The target is a STAS domain-containing protein from Methanosphaera, and the sequence used here may be a single domain of it.

Target sequence: MVKELEVVNIIPRILSIGEIAKELFKEINKISDNEIILNFKGVEYMCVSFAQEYGHQKKLSKKKITETNISKENENLLNLSKNLYIY

The binder is a nanobody (VHH), with the starting sequence: QVQLQESGGGSVQPGGSLTLSCAASGYNSDRIVIGWFRQAPGKENEGVAAINIDSGRPTYADSVKGRFTISRDNAKDTVYLRMNSLKPEDTAIYYCASIRISSVTDAATFYWGQGTQVTVSS

Computed backbone of the complex, before any changes:
Amino acid sequence: MVKELEVVNIIPRILSIGEIAKELFKEINKISDNEIILNFKGVEYMCVSFAQEYGHQKKLSKKKITETNISKENENLLNLSKNLYIY
Amino acid sequence: QVQLQESGGGSVQPGGSLTLSCAASGYNSDRIVIGWFRQAPGKENEGVAAINIDSGRPTYADSVKGRFTISRDNAKDTVYLRMNSLKPEDTAIYYCASIRISSVTDAATFYWGQGTQVTVSS
Repeated sequence: MVKELEVVNIIPRILSIGEIAKELFKEINKISDNEIILNFKGVEYMCVSFAQEYGHQKKLSKKKITETNISKENENLLNLSKNLYIY
Repeated sequence: QVQLQESGGGSVQPGGSLTLSCAASGYNSDRIVIGWFRQAPGKENEGVAAINIDSGRPTYADSVKGRFTISRDNAKDTVYLRMNSLKPEDTAIYYCASIRISSVTDAATFYWGQGTQVTVSS
């Protein structure tokens, strides 16, 4: 089964630090579904620190995670952070 | 404003080499990263390599470590991606990007080049 989560119902609209990404994945890990859709509607912007921890947590997760309603700039940041650490 | 121009793409046989260039001008921020991204048909855009302009520190995706080298010519504002031991899986459109990171908010802004095709086939 696929479960959709609106991220702004779980974490703040400004994604400023890596601890926020850790909290998001803590909630994802409580869910039994193996496919998770993360709906980014309402997120204002995403900082590098969040995106890099998000990428790390996503690699550790056994779940298939798909992002929706993500702005182009935030998508670019997630694509960067998937493979690269720029600090 | 920020202008990016890629060059150096082309076709090579497996095991071959190419060097991509990214001429980057017009940026005036204090936190700039220049990165190379690639997109193959039917695949997501992915980061390949990046270099922090201030520190000169390079970073690489695992899939290209040991084969690709990113470098910068300080005098020419040009970033290079030397690609060795090319594989068919490296076939993609390669994009240069300038990534401005705000020192106040840590938000990133991306400026993209137009892309250059790299084809690796026998």

The site on the target combines helical residues (V48, S49, E73, N76, L77, N79, L80, K82 and N83) with loop residues (S16, Y45, C47 and L84 through Y87). Numbering runs sequentially along each chain and follows no antibody scheme. All structures and binding effects described here are computed, and none has been measured. Each trial makes one or more replacements in the working design, the best nanobody so far, and is compared with it.

Trial 1 makes N28->S in CDR1, where the asparagine has no steady contact with the target. The variant is predicted to bind about as tightly as the working design, which stays as it is. S28 also makes no lasting contact, so the position probably lies too far from the interface for this exchange to matter.

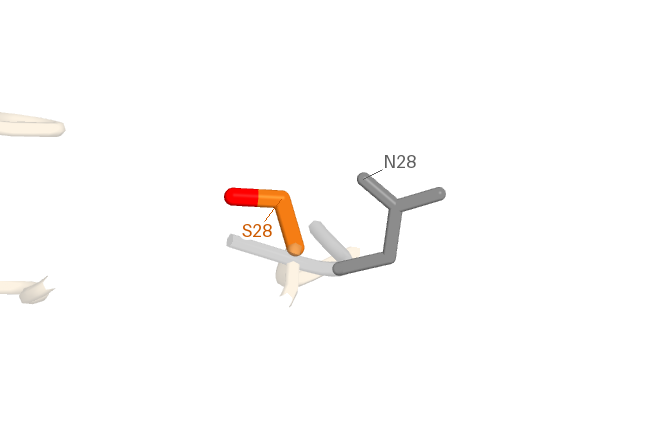
N28->S, with the old side chain in gray and the new one in orange; target residues, blue in the close-ups, are too distant to appear here. In every panel, a dashed line is a polar contact in that particular model; the description keeps to bonds found in a majority of the models.

Trial 2 combines N52->F/T59->P in CDR2. N52 only grazes target I86, while T59 rests against target L84. The predicted effect on affinity is strongly detrimental, and the pair is dropped. The variant has no reliable placement on the target. Proline may distort the local backbone, or phenylalanine may crowd the target's terminal loop, but the two effects cannot be separated.

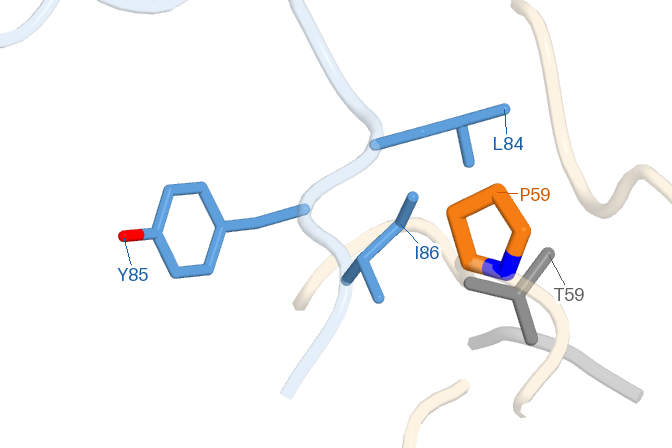
T59->P, shown with target L84, Y85 and I86.

Trial 3 makes I99->F in CDR3, at an isoleucine that lies against target L80. The computed binding call is a large loss, and I99 stays. No dependable bound arrangement emerges. Since both side chains are hydrophobic, the likely problem is shape: a broad, rigid ring may not fit the space that isoleucine fills beside L80.

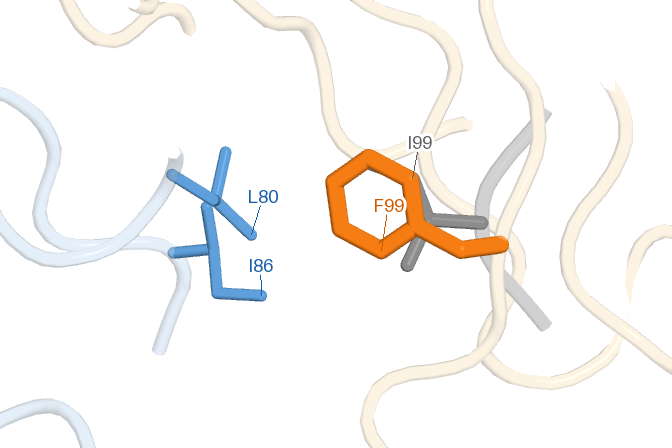
I99->F near target L80 and I86, with the variant superimposed on the earlier design's pose.

Trial 4 makes F110->L in CDR3. F110 contacts target E73, N76, L77 and L80, and its backbone forms a hydrogen bond to E73. Taken alone, this replacement is expected to make binding much weaker, and it is not kept. The nanobody can no longer be positioned with confidence. Leucine preserves the hydrophobic character but probably cannot cover the same stretch of helix as the flat aromatic ring.

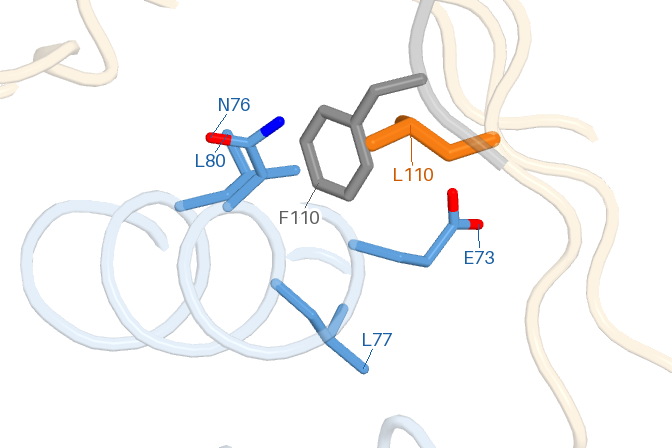
F110->L beside target E73, N76, L77 and L80.

Trial 5 pairs N52->E/F110->M, changing the residue that brushes target I86 and the ring that lies across target E73, N76, L77 and L80. The modelled effect on affinity is severely detrimental, so the working design is unchanged. The variant yields no trustworthy complex. Losing the ring is a plausible cause, given the result with leucine, although E52 may also contribute.

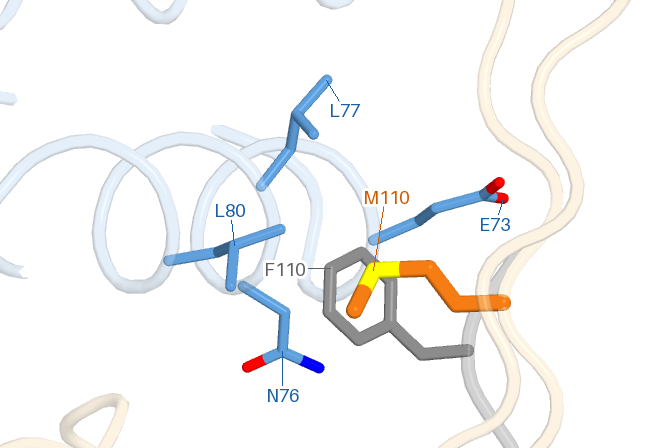
F110->M, with target E73, N76, L77 and L80 drawn.

Trial 6 makes N52->D, exchanging the amide that lightly touches target I86 for a carboxylate of nearly the same size. The predicted binding call is a gain, and D52 enters the working design. D52 itself has no steady target contact, but the contacts around target Y87 change. Binder R31 now forms a hydrogen bond to its backbone and binder R57 packs against it, while binder D106 loses its hydrogen bond to it. The benefit therefore seems indirect, perhaps because the new negative charge helps orient the two arginines toward the end of the target chain. Phenylalanine and glutamate were tried here only alongside other replacements, so their own effects are unknown.

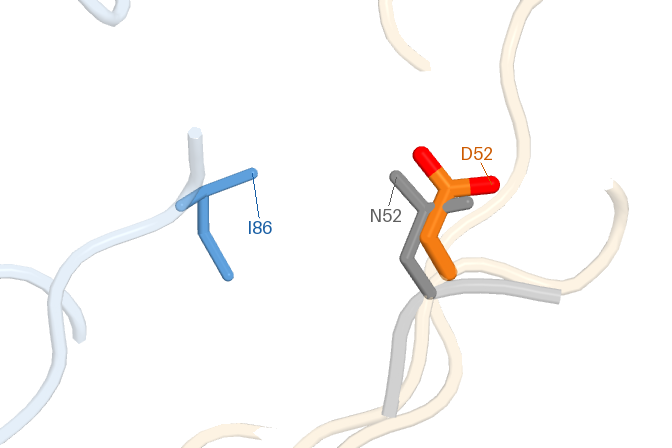
N52->D, shown with target I86.

Trial 7 combines T59->W/I101->V. In the working design, T59 touches target L84 and forms a hydrogen bond to the backbone of target Y85, while I101 in CDR3 contacts target V48. The variant is predicted to bind far less tightly and is set aside. Its position on the target is uncertain. Tryptophan removes the hydroxyl and adds considerable bulk beside the target loop, and valine shortens the reach toward V48. Either could be responsible.

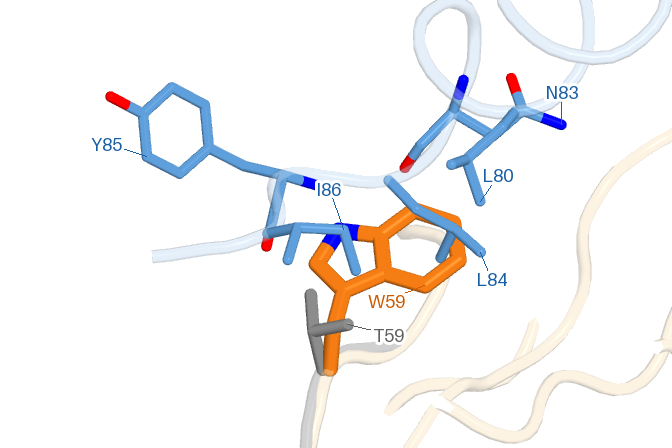
T59->W among target L80, N83, L84, Y85 and I86, with the variant overlaid on the earlier design's pose.

Trial 8 makes R100->Q/S103->Y at two CDR3 positions that have no persistent contact with the target. The expected effect on affinity is beneficial, and both replacements are carried forward with D52. Neither Q100 nor Y103 engages the target steadily, so the contacts do not explain the gain, and it cannot be assigned to either one.

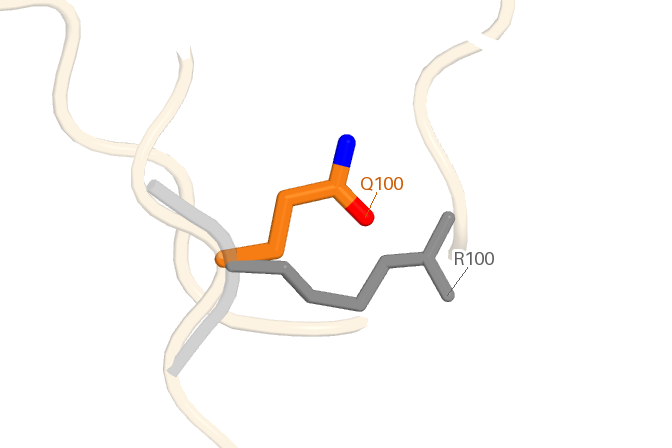
R100->Q, with no target residue near enough to be shown.

Trial 9 makes R31->I in CDR1, at the arginine that forms a hydrogen bond to the backbone of target Y87. The computed binding call is a large loss, and R31 is retained. I31 only skims Y87. Binder R57 also loses its packing against Y87, and binder F110 loses its backbone hydrogen bond to target E73. New hydrogen bonds, from the backbone of binder N45 to target N79 and from binder D106 to Y87, apparently do not compensate. The isoleucine side chain cannot donate a hydrogen bond, and the result suggests that the long, polar arginine helps secure this end of the interface.

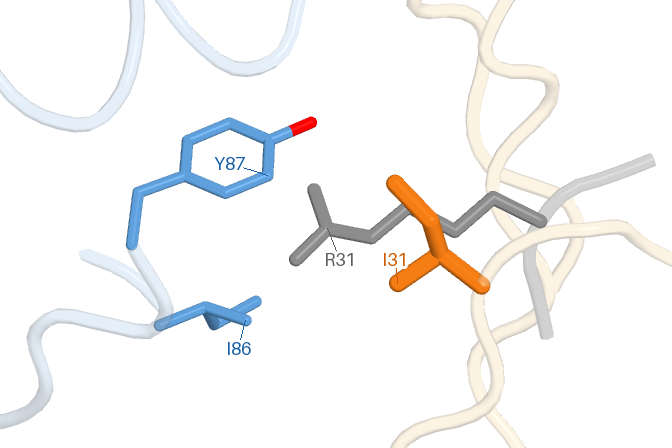
R31->I beside target I86 and Y87.

Trial 10 pairs R57->Y/D106->Y. R57 in CDR2 lies against target Y87. D106 in CDR3 contacts target C47 and V48, shares a backbone-to-backbone hydrogen bond with V48, and forms further hydrogen bonds to the backbone of V48 and S49 and to the S49 side chain. The variant is expected to bind less tightly than the working design and is not adopted. Y57 still contacts Y87, but Y106 keeps only the contact with C47, while binder T105 comes to rest on target Y45. The lost aspartate bonds are the likelier cause, since a compact carboxylate suits the exposed backbone NH groups at the start of a helix. The trial does not isolate that replacement, however.

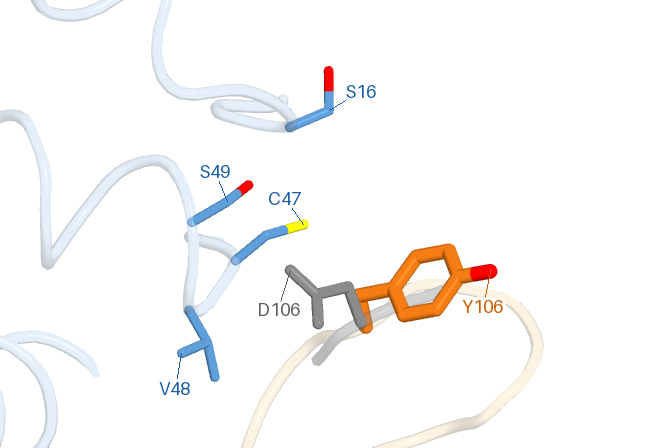
D106->Y, shown with target S16, C47, V48 and S49.

Trial 11 makes A107->R in CDR3, where the alanine of the working design has only marginal contact with target C47. The predicted effect on affinity is beneficial, and R107 joins the working design. The arginine packs against target Y45 and forms a salt bridge with target E73, although the backbone of binder F110 gives up its hydrogen bond to E73. Arginine probably suits this spot because its long stem can lie along the tyrosine ring while its charged tip reaches the glutamate.

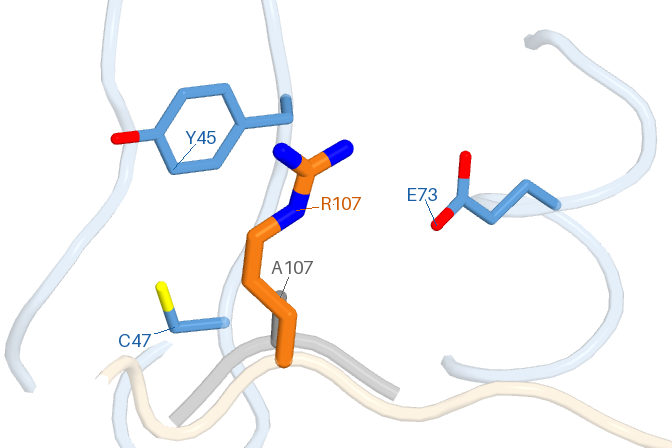
A107->R near target Y45, C47 and E73.

Trial 12 combines R31->V/D106->Y. R31 bonds to the backbone of target Y87, and D106 engages target C47, V48 and S49. The modelled binding call is a large loss, and neither replacement is kept. No credible binding mode is found. Removing polar anchors from two separate parts of the site is a likely reason, consistent with the earlier losses involving these positions, though the share of each is unknown.

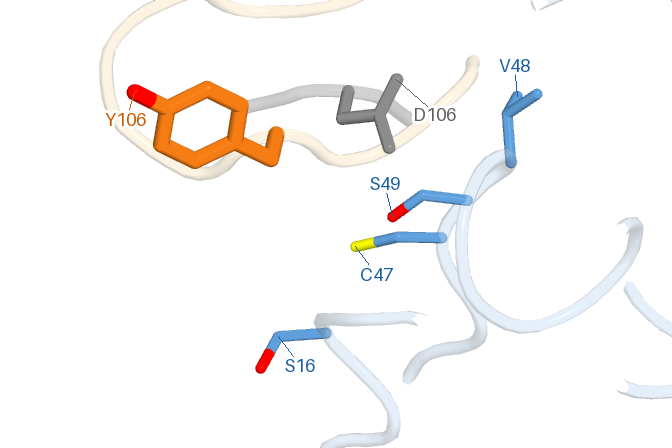
D106->Y, with target S16, C47, V48 and S49 around it.

Trial 13 makes R107->H, at the arginine that contacts target Y45 and pairs with target E73. On its own, this replacement is predicted to weaken binding, so R107 remains. H107 still lies against Y45 but forms no salt bridge. Histidine is shorter and mostly uncharged at neutral pH, which probably makes it a poorer partner for E73.

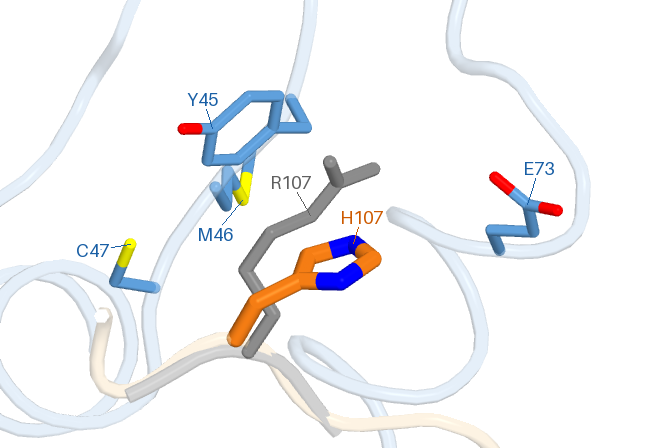
R107->H beside target Y45, M46, C47 and E73.

Trial 14 makes D106->V/A108->R in CDR3. D106 touches target C47 and holds the hydrogen bonds to target V48 and S49, while A108 lightly brushes target V48, E73 and L77. The computed effect on affinity is strongly detrimental, and the pair is discarded. The variant cannot be placed reliably. Valine cannot reproduce the side-chain bonds of aspartate, and arginine may be too large for the space around A108, so either or both may account for the loss.

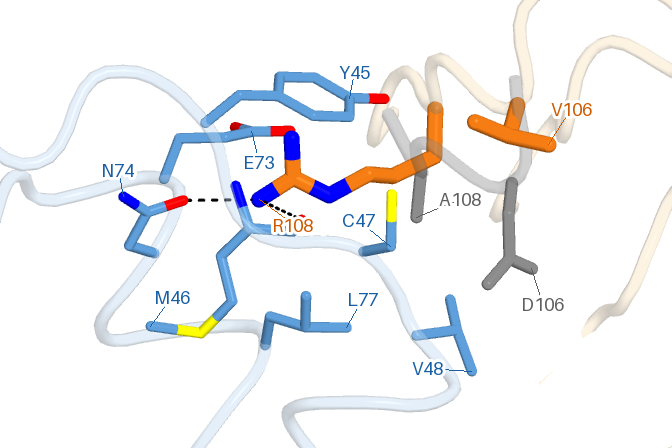
D106->V/A108->R, shown with target Y45, C47, V48, E73 and L77 among others.

Trial 15 makes R107->Q, at the residue that rests on target Y45 and forms the salt bridge to target E73. The predicted binding call is a loss, and the working design keeps its arginine. Q107 preserves the Y45 contact, but its neutral amide cannot form a salt bridge. Because histidine behaves the same way, the charge pairing with E73 appears to be the main advantage of arginine here.

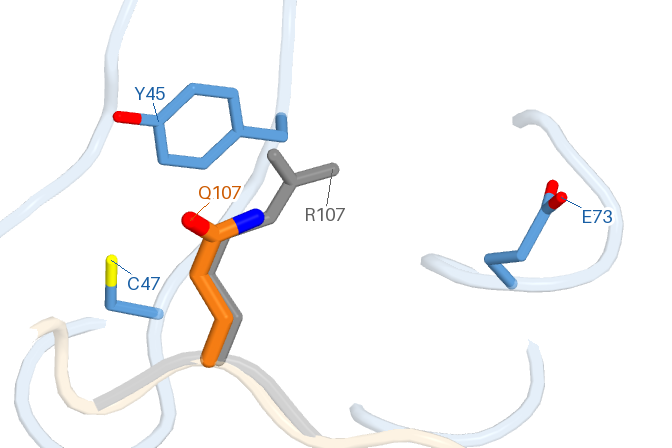
R107->Q, with target Y45, C47 and E73 drawn.

Trial 16 combines I99->S/F110->M. I99 contacts target L80, and F110 covers target N76, L77 and L80. The variant is expected to bind much less tightly and is not carried forward. The nanobody adopts a different pose, in which S99 forms a hydrogen bond to N76 and touches N76 and L80, while M110 lies against target N79 and N83. The shift suggests that the original hydrophobic pair holds the nanobody in register on the helix, and that a new polar contact is a poor substitute.

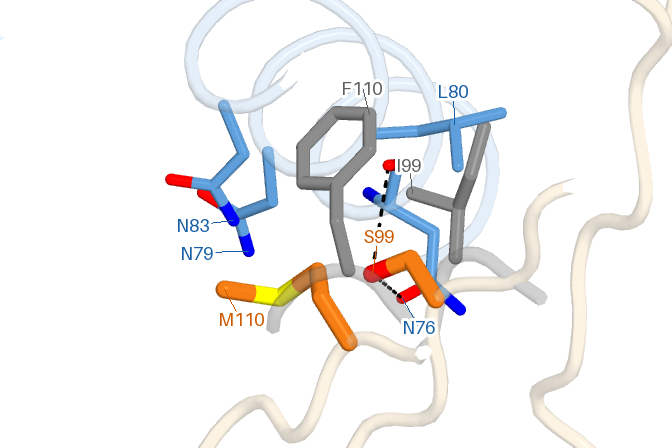
I99->S/F110->M near target N76, N79, L80 and N83, with the old binder superimposed on the new pose.

The best design overall is the one from trial 11, which carries N52->D/R100->Q/S103->Y/A107->R. It is predicted to bind far better than the starting nanobody, and its interface is modelled with confidence.

Final sequence: QVQLQESGGGSVQPGGSLTLSCAASGYNSDRIVIGWFRQAPGKENEGVAAIDIDSGRPTYADSVKGRFTISRDNAKDTVYLRMNSLKPEDTAIYYCASIQISYVTDRATFYWGQGTQVTVSS

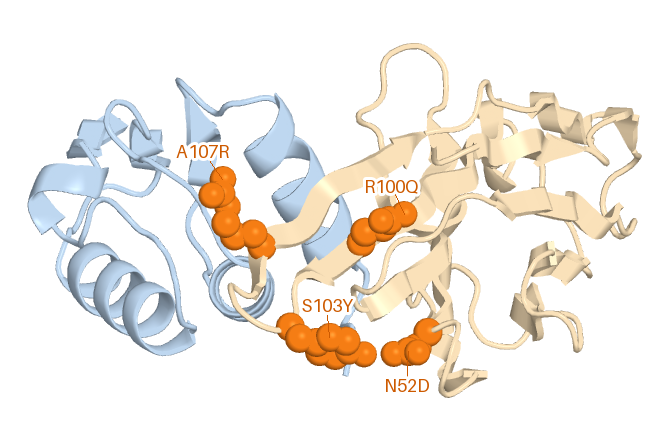
The whole final complex, with the target in pale blue, the binder in pale orange and the side chains that differ from the start as orange spheres.

The predictions favor a binder that covers target N76, L77 and L80 with closely fitted hydrophobic side chains, namely an aromatic ring at binder position 110 and a branched aliphatic residue at 99. Framework residues, which no trial varies, extend this surface. Binder F37 and W112 contact target L80 and N76 respectively, binder E44 pairs with target K82, and binder E46, G47 and A61 meet target N83.

Around that patch, the predictions favor specific polar partners. Aspartate at binder position 106 bonds to target V48 and S49, with binder I101 also resting on V48. Arginine at 107 reaches both target Y45 and E73. At the target's terminal loop, binder R31 and T59 bond to the backbone, while binder V33 and R57 pack against I86 and Y87. Aspartate at 52 and the Q100/Y103 pair are also favored in the binder, despite making no steady target contact.

The single replacements argue against a bulky ring at binder position 99, a smaller aliphatic residue at 110, a hydrophobic residue at 31 and a neutral one at 107. Replacing D106, placing proline or tryptophan at 59, shortening I101 and enlarging A108 also appear best avoided, although those predictions come only from combined replacements.